Mutating a nanobody against a NusG-like protein

The starting design is a nanobody that rests CDR2 against a helix of its target, a NusG-like N-terminal domain-containing protein from Bacillota, and spreads CDR3 over nearby strands and loops.

Target: MNYYVLFCQSLKIEKLYQTFNLKKDTEAFIPKMEKYIRSKDKIIIQSMFPGYLFIKTNMDQTEFDTLLLLMKEERDGVIRELKKEDVSALTKEEIKLLDILLNQQYILVMSKGYKVNGRTKIIEGPLKQLEEYIVAVDKKSHEAVLNIEFLNKKLKAGIEMQNNEV

Starting design: QVQLQESGGGLVQAGGSLRLSCAASGTIFRFNVMGWYRQAPGKEREFVAAIAPLGYTEYADSVKGRFTISRDNAKNTVYLQMNSLKPEDTAVYYCAVKVPGIGRSPRFSYWGQGTQVTVSS

Backbone model:
Amino acid sequence: MNYYVLFCQSLKIEKLYQTFNLKKDTEAFIPKMEKYIRSKDKIIIQSMFPGYLFIKTNMDQTEFDTLLLLMKEERDGVIRELKKEDVSALTKEEIKLLDILLNQQYILVMSKGYKVNGRTKIIEGPLKQLEEYIVAVDKKSHEAVLNIEFLNKKLKAGIEMQNNEV
Amino acid sequence: QVQLQESGGGLVQAGGSLRLSCAASGTIFRFNVMGWYRQAPGKEREFVAAIAPLGYTEYADSVKGRFTISRDNAKNTVYLQMNSLKPEDTAVYYCAVKVPGIGRSPRFSYWGQGTQVTVSS
């Protein structure tokens, strides 16, 4: 199982999502996350990586590149395939990270945690396996910053900080 | 629970037309890709057509221009209009759905029972 990453024009990404999902051996997905909106005191769902479309497939790199070539007009809106040293497939470590972060609907949901002895402890949620990577928490915005880079950005994730007095 | 029920199969003369229907139960129809596959005796099941929630379609080369897939989201039903039928189109036709999800196969994963289409010369 391989994951490929395409950078796409924003106006075309929904069509590309549908188009890739029509192929028999591919599934397109767009990672999303829960984000707390302080002014409205509610949680919304937004894209984790705006403009990026992820393709899950059993195709190897040659097969996937051939698919892209044969799509012609169907790939309209793809700006580029993200490649590292001529390979665009995510590493096994990168795939494992996505499996930790994302639920079955490809959403990074809010975690719950509290502070003890200057450290952040996770009660529940995707950050439970990533406690040692938490480098900052903004309690008012319900957001943790992780010491993990993915697609050249430090990862952020929702966290609701609890009082430890219950 | 996913349930897919095909109908509309039968016997037809070469050059004729049939329309297959597939009713889906539950909530998975509206947000998922629906498709049709077929299997002739002694052959492997092969792709025929697929349709995305917003109406984008894909066809096997062997049926392009003759078959049309469509969907009615209000009725949770997908259709296959088959025109200019040939004896080579004789097969059991299966409705299928692709259910996305992390850790799932990127292939169609739920299938109906099938409906027989027989095209005589």

All structures and binding effects here are predictions, not measurements. Numbering is sequential along each chain, rather than by an antibody scheme. Mutations are always in the binder, and each variant is compared with the parent sequence, the best design so far.

1. Problem: What do E58K in CDR2 and R104Y in CDR3 do? Solution: Predicted binding is greatly reduced. Glu58 forms a salt bridge with target Lys23, although it also lies near target Glu74, and Arg104 makes a backbone hydrogen bond with target Lys56. The variant has no reliable placement, so neither mutation can be singled out.

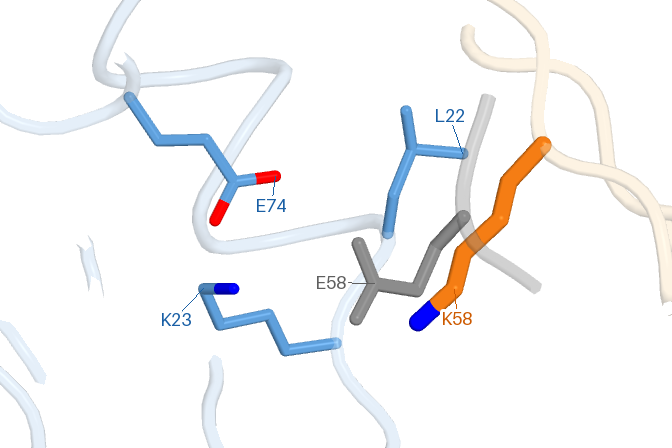
E58K, with the old side chain in gray, the new in orange, and target Leu22, Lys23 and Glu74 in blue. Throughout, dashed lines are the polar contacts of just the one model drawn; only those that persist from model to model count as bonds in the text.

2. Problem: How do V33I in CDR1 and G101L in CDR3 fare? Solution: The calculation strongly disfavors them. Val33 lies against target Asn21 and Leu22, while Gly101 makes backbone hydrogen bonds with target Glu27, Lys56 and Tyr106. Added bulk may disturb these close approaches, but no dependable pose emerges.

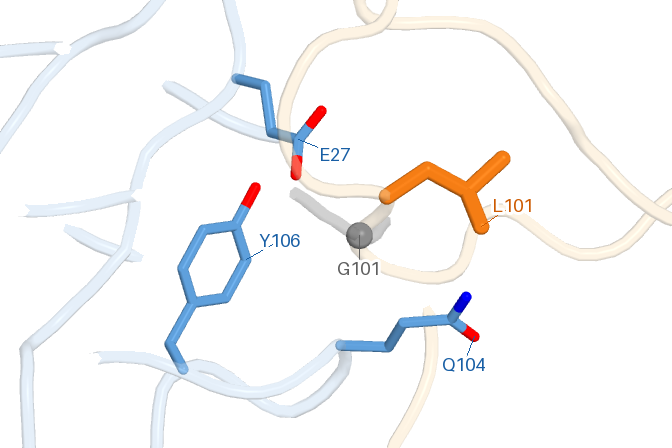
G101L beside target Glu27, Gln104 and Tyr106.

3. Problem: What if CDR3 receives I102W and P106N? Solution: A weaker binder is expected. Trp102 reaches target Tyr3, Phe29, Ile95 and Leu98, beyond isoleucine's contacts. Asn106 hydrogen-bonds to the backbone of target Asp25 but gives up proline's packing against target Met1, Thr26 and Glu27. Binder Arg107 also loses its salt bridge to Asp25. The losses may outweigh the added hydrophobic contact.

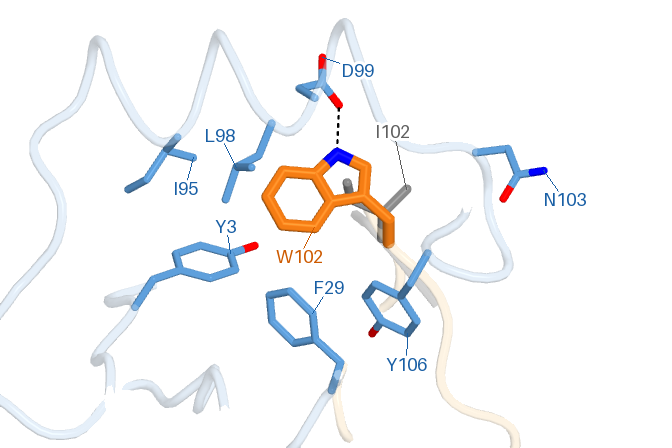
I102W among target Tyr3, Phe29, Ile95, Leu98, Asp99 and Tyr106.

4. Problem: What follows from A52M and P53S in CDR2? Solution: The pair is predicted to be very harmful. Ala52 nestles against target Gln18 and Leu22, and Pro53 only grazes Gln18. Methionine may crowd the helix, or serine loosen the loop, though the variant's position is too uncertain to tell.

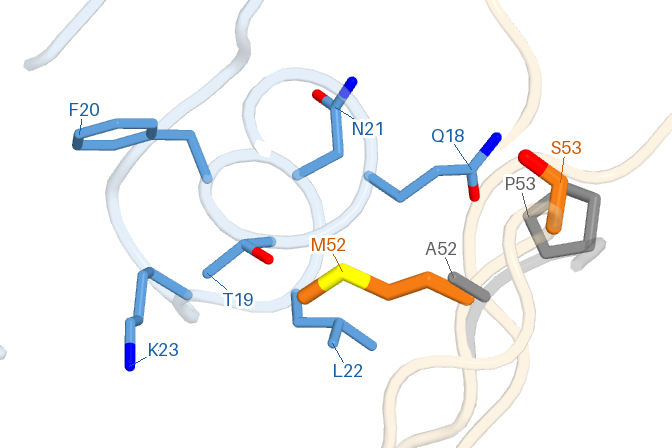
A52M and P53S laid onto the parent's pose, near target Gln18, Asn21 and Leu22.

5. Problem: How about V33T with G101R? Solution: Predicted binding is reduced. Thr33 keeps valine's contact with target Leu22 but loses Asn21. Arg101 preserves glycine's backbone hydrogen bonds, so a side chain here need not break them. Elsewhere, the salt bridge from Arg107 to target Asp25 disappears, which may contribute.

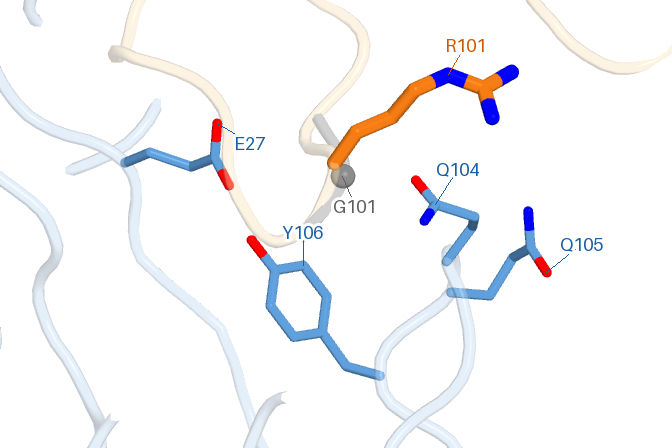
G101R beside target Glu27, Gln104, Gln105 and Tyr106.

6. Problem: Where do A52V and R104D lead? Solution: This variant is expected to bind far more weakly, and it cannot be placed with confidence. Branched valine may fit poorly where alanine meets target Gln18 and Leu22, while aspartate reverses the charge at a position bonded to target Lys56.

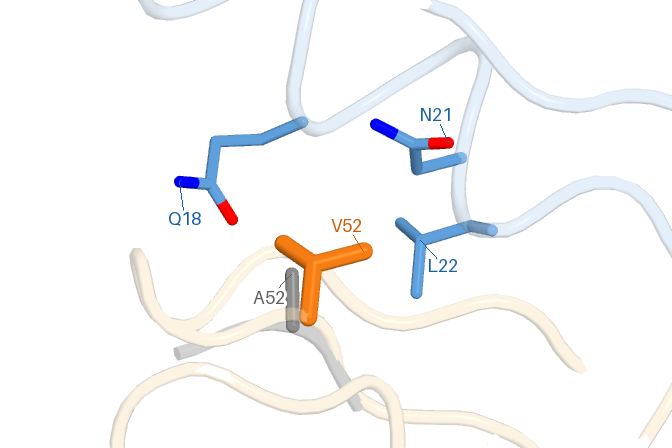
A52V laid onto the parent's pose, near target Gln18, Asn21 and Leu22.

7. Problem: What happens with Y56I in CDR2 and G101K? Solution: Predicted binding is sharply reduced. Isoleucine removes the aromatic ring lying against target Lys15 and Gln18, and lysine adds bulk and charge near target Tyr106. Without a trustworthy pose, the new contacts are unknown.

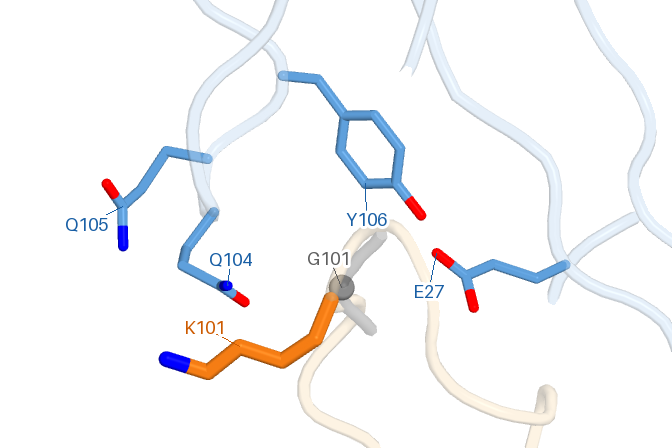
G101K beside target Glu27, Gln104, Gln105 and Tyr106.

8. Problem: How do I28S in CDR1 and E58L fare? Solution: The calculation strongly favors them, and this variant becomes the parent sequence. Ser28 meets target Gln105, where isoleucine had no steady contact. Leu58 trades the salt bridge for packing against target Leu22, a hydrophobic match that may also relieve repulsion from target Glu74.
Other binder residues adjust: Pro53 reaches target Tyr17, while Pro100 and Gly101 leave target Glu27, gaining packing with Tyr106 and a backbone bond with Gln104, respectively. The two mutations' shares cannot be separated.

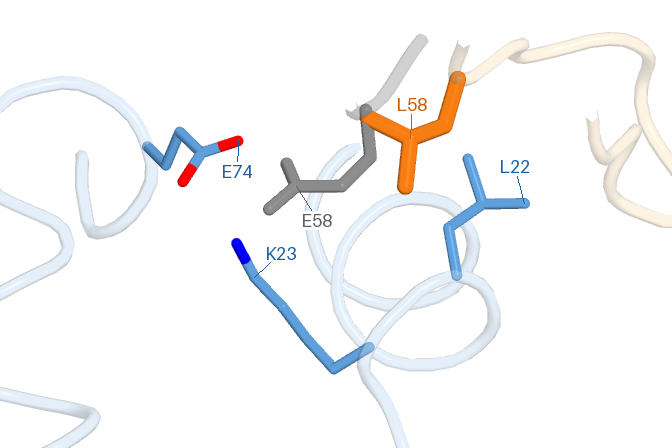
E58L beside target Leu22, Lys23 and Glu74.

9. Problem: What do A52L and, in CDR3, R107N do to this parent sequence? Solution: They are predicted to be very harmful, and no convincing complex results. Leucine may crowd the target helix, as suspected for methionine and valine, and neutral asparagine cannot replace arginine's salt bridge with target Asp25.

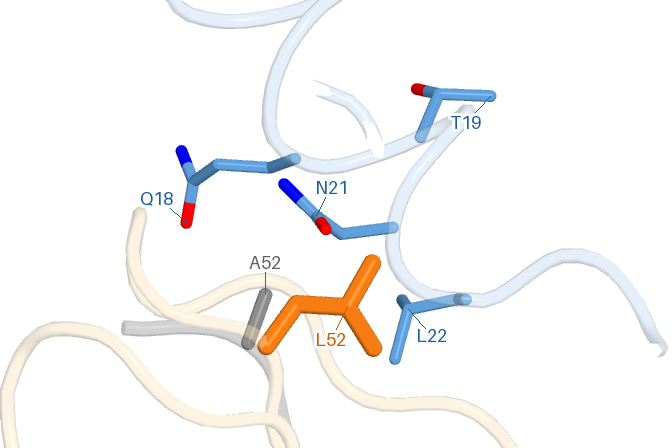
A52L laid onto the parent's pose, near target Gln18, Thr19, Asn21 and Leu22.

10. Problem: What if CDR2 takes A50M and G55S? Solution: A much weaker binder is expected. Ala50 just brushes target Leu22, and Gly55 makes a backbone hydrogen bond with target Gln18. Larger residues could obstruct the approach or reshape the turn, but the variant's pose is unresolved.

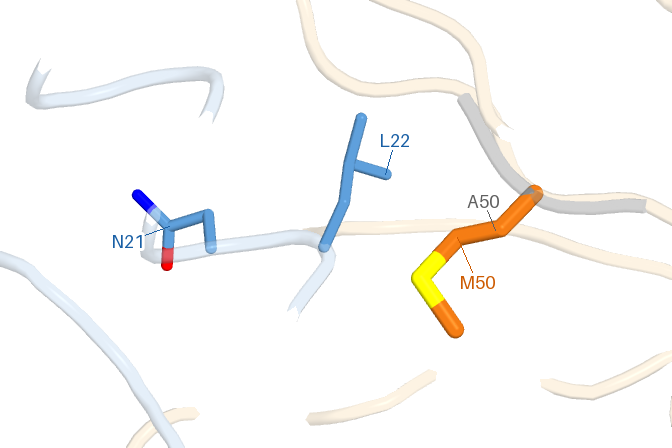
A50M laid onto the parent's pose, near target Asn21 and Leu22.

11. Problem: What comes of L58M with P100F in CDR3? Solution: Predicted binding is greatly reduced. Met58 still touches target Leu22, but Phe100 lies against target Asn21 and Glu27 in place of proline's partner, Tyr106. Despite some new CDR3 contacts, the recently gained ones with target Tyr17, Gln104 and Gln105 vanish, suggesting a less favorable seating.

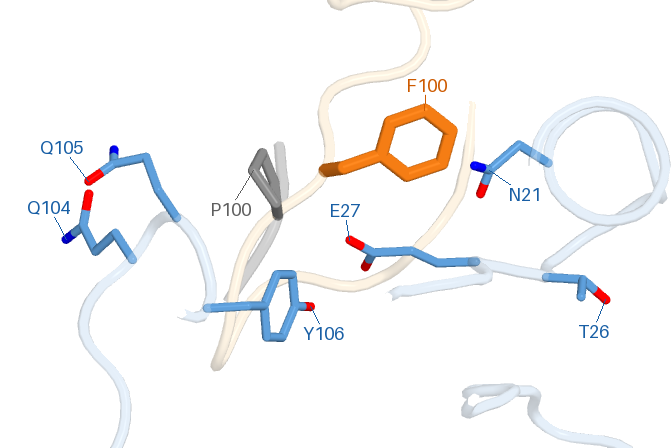
P100F among target Asn21, Glu27, Gln104 and Tyr106.

12. Problem: How about two phenylalanines, Y56F and L58F? Solution: The pair is strongly disfavored by the calculation. Phe56 rests against target Lys15 and Gln18 but lacks tyrosine's backbone hydrogen bond with Gln18, while Phe58 still meets target Leu22. Binder Ser28 and Pro53 lose their partners, so the cost may partly lie away from the mutations.

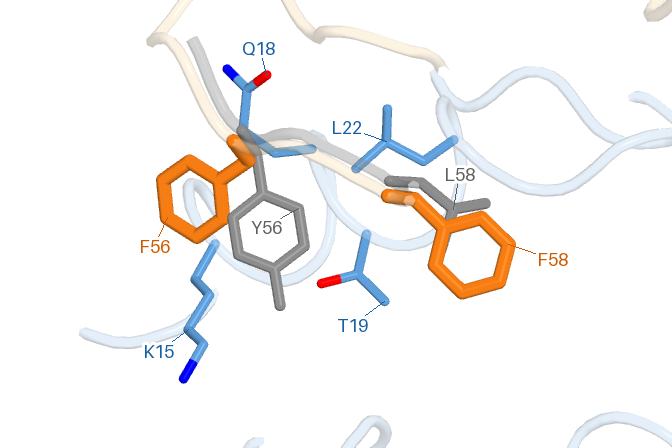
Y56F and L58F beside target Lys15, Gln18, Thr19 and Leu22.

13. Problem: What is the effect of L54R in CDR2 with R104K? Solution: Far weaker binding is predicted. Leu54 lies against target Glu14 and Gln18. Arginine might seem suited to that glutamate, and Lys104 keeps the positive charge, yet no reliable pose appears. The contacts do not explain this result.

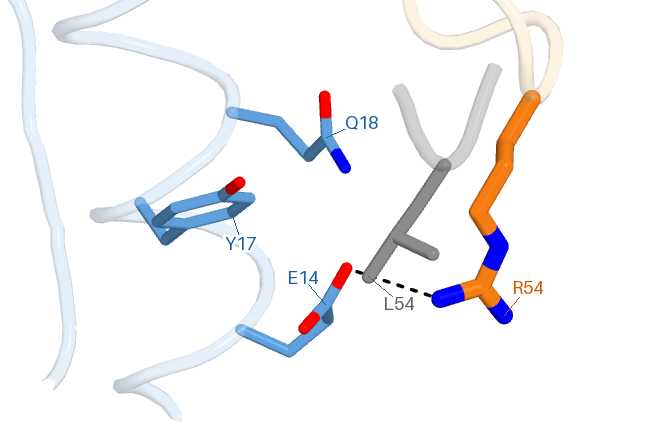
L54R beside target Glu14, Tyr17 and Gln18.

14. Problem: Where do V33T and L54G lead? Solution: Predicted binding is improved, and both mutations join the parent sequence. Thr33 only skims target Asn21, against which valine packed. Gly54 sheds leucine's packing with target Glu14 and Gln18 but keeps the backbone hydrogen bond with Gln18. No new contact explains the gain; perhaps glycine eases the turn, or these polar surroundings prefer less hydrophobic neighbors.

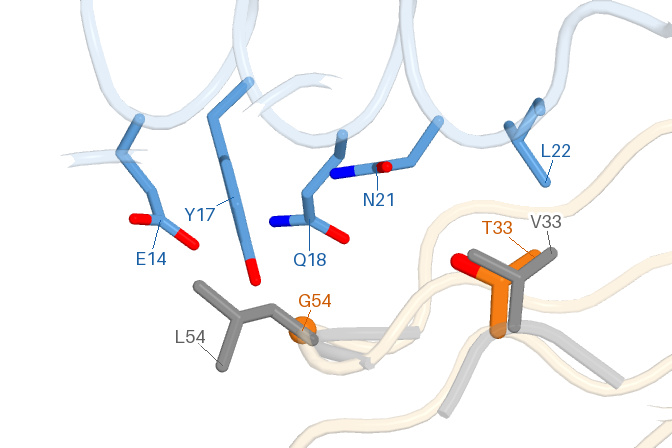
L54G and V33T beside target Glu14, Tyr17, Gln18, Asn21 and Leu22.

15. Problem: What happens with T33V and R107F? Solution: Together they are predicted to be very harmful, and the variant finds no dependable placement. Valine was compatible with earlier parents, so suspicion falls on phenylalanine, which cannot form arginine's salt bridge with target Asp25, though its effect is not isolated.

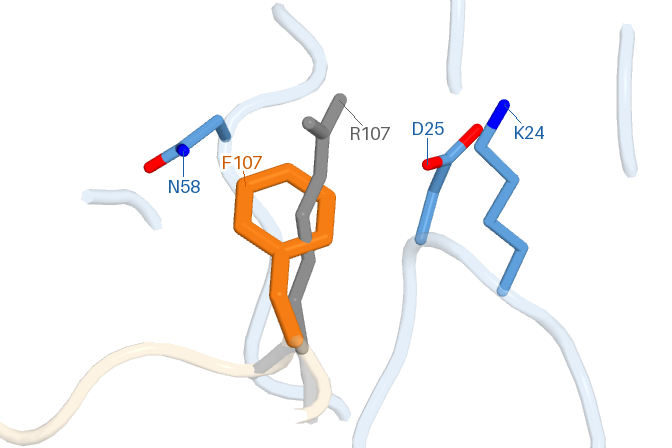
R107F beside target Lys24, Asp25 and Asn58.

The best design overall carries I28S, V33T, L54G and E58L. Its interface is confidently modelled, and it is expected to be a much stronger binder than the starting design.

Final design: QVQLQESGGGLVQAGGSLRLSCAASGTSFRFNTMGWYRQAPGKEREFVAAIAPGGYTLYADSVKGRFTISRDNAKNTVYLQMNSLKPEDTAVYYCAVKVPGIGRSPRFSYWGQGTQVTVSS

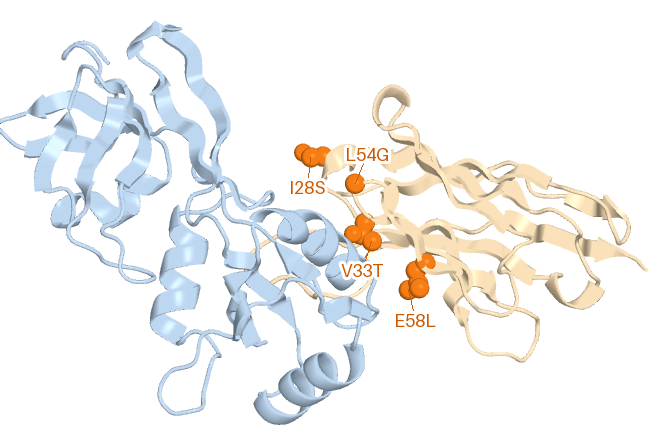
The final complex, with the target pale blue, the binder pale orange and side chains that differ from the start as orange spheres.

What does this target want from a binder? Along its helix, the predictions favor a compact CDR2: small Ala52, Pro53 against target Tyr17, and Gly54, Gly55 and Tyr56 making backbone hydrogen bonds with target Gln18, followed by aliphatic Leu58 against target Leu22. In CDR1, they favor small, polar Ser28 and Thr33.

In CDR3, the favored design keeps Lys98 bonded to the target backbone, Pro100 and Gly101 beside target Tyr106, hydrophobic Ile102 against target Tyr3, Phe29 and Leu98, Pro106 against target Met1, and positive Arg107 paired with target Asp25.

The calculation disfavors variants that enlarge binder positions 52 or 101, put phenylalanine at 100, or remove the charge at 107. Because every variant pairs two mutations, these single-position preferences remain inferences.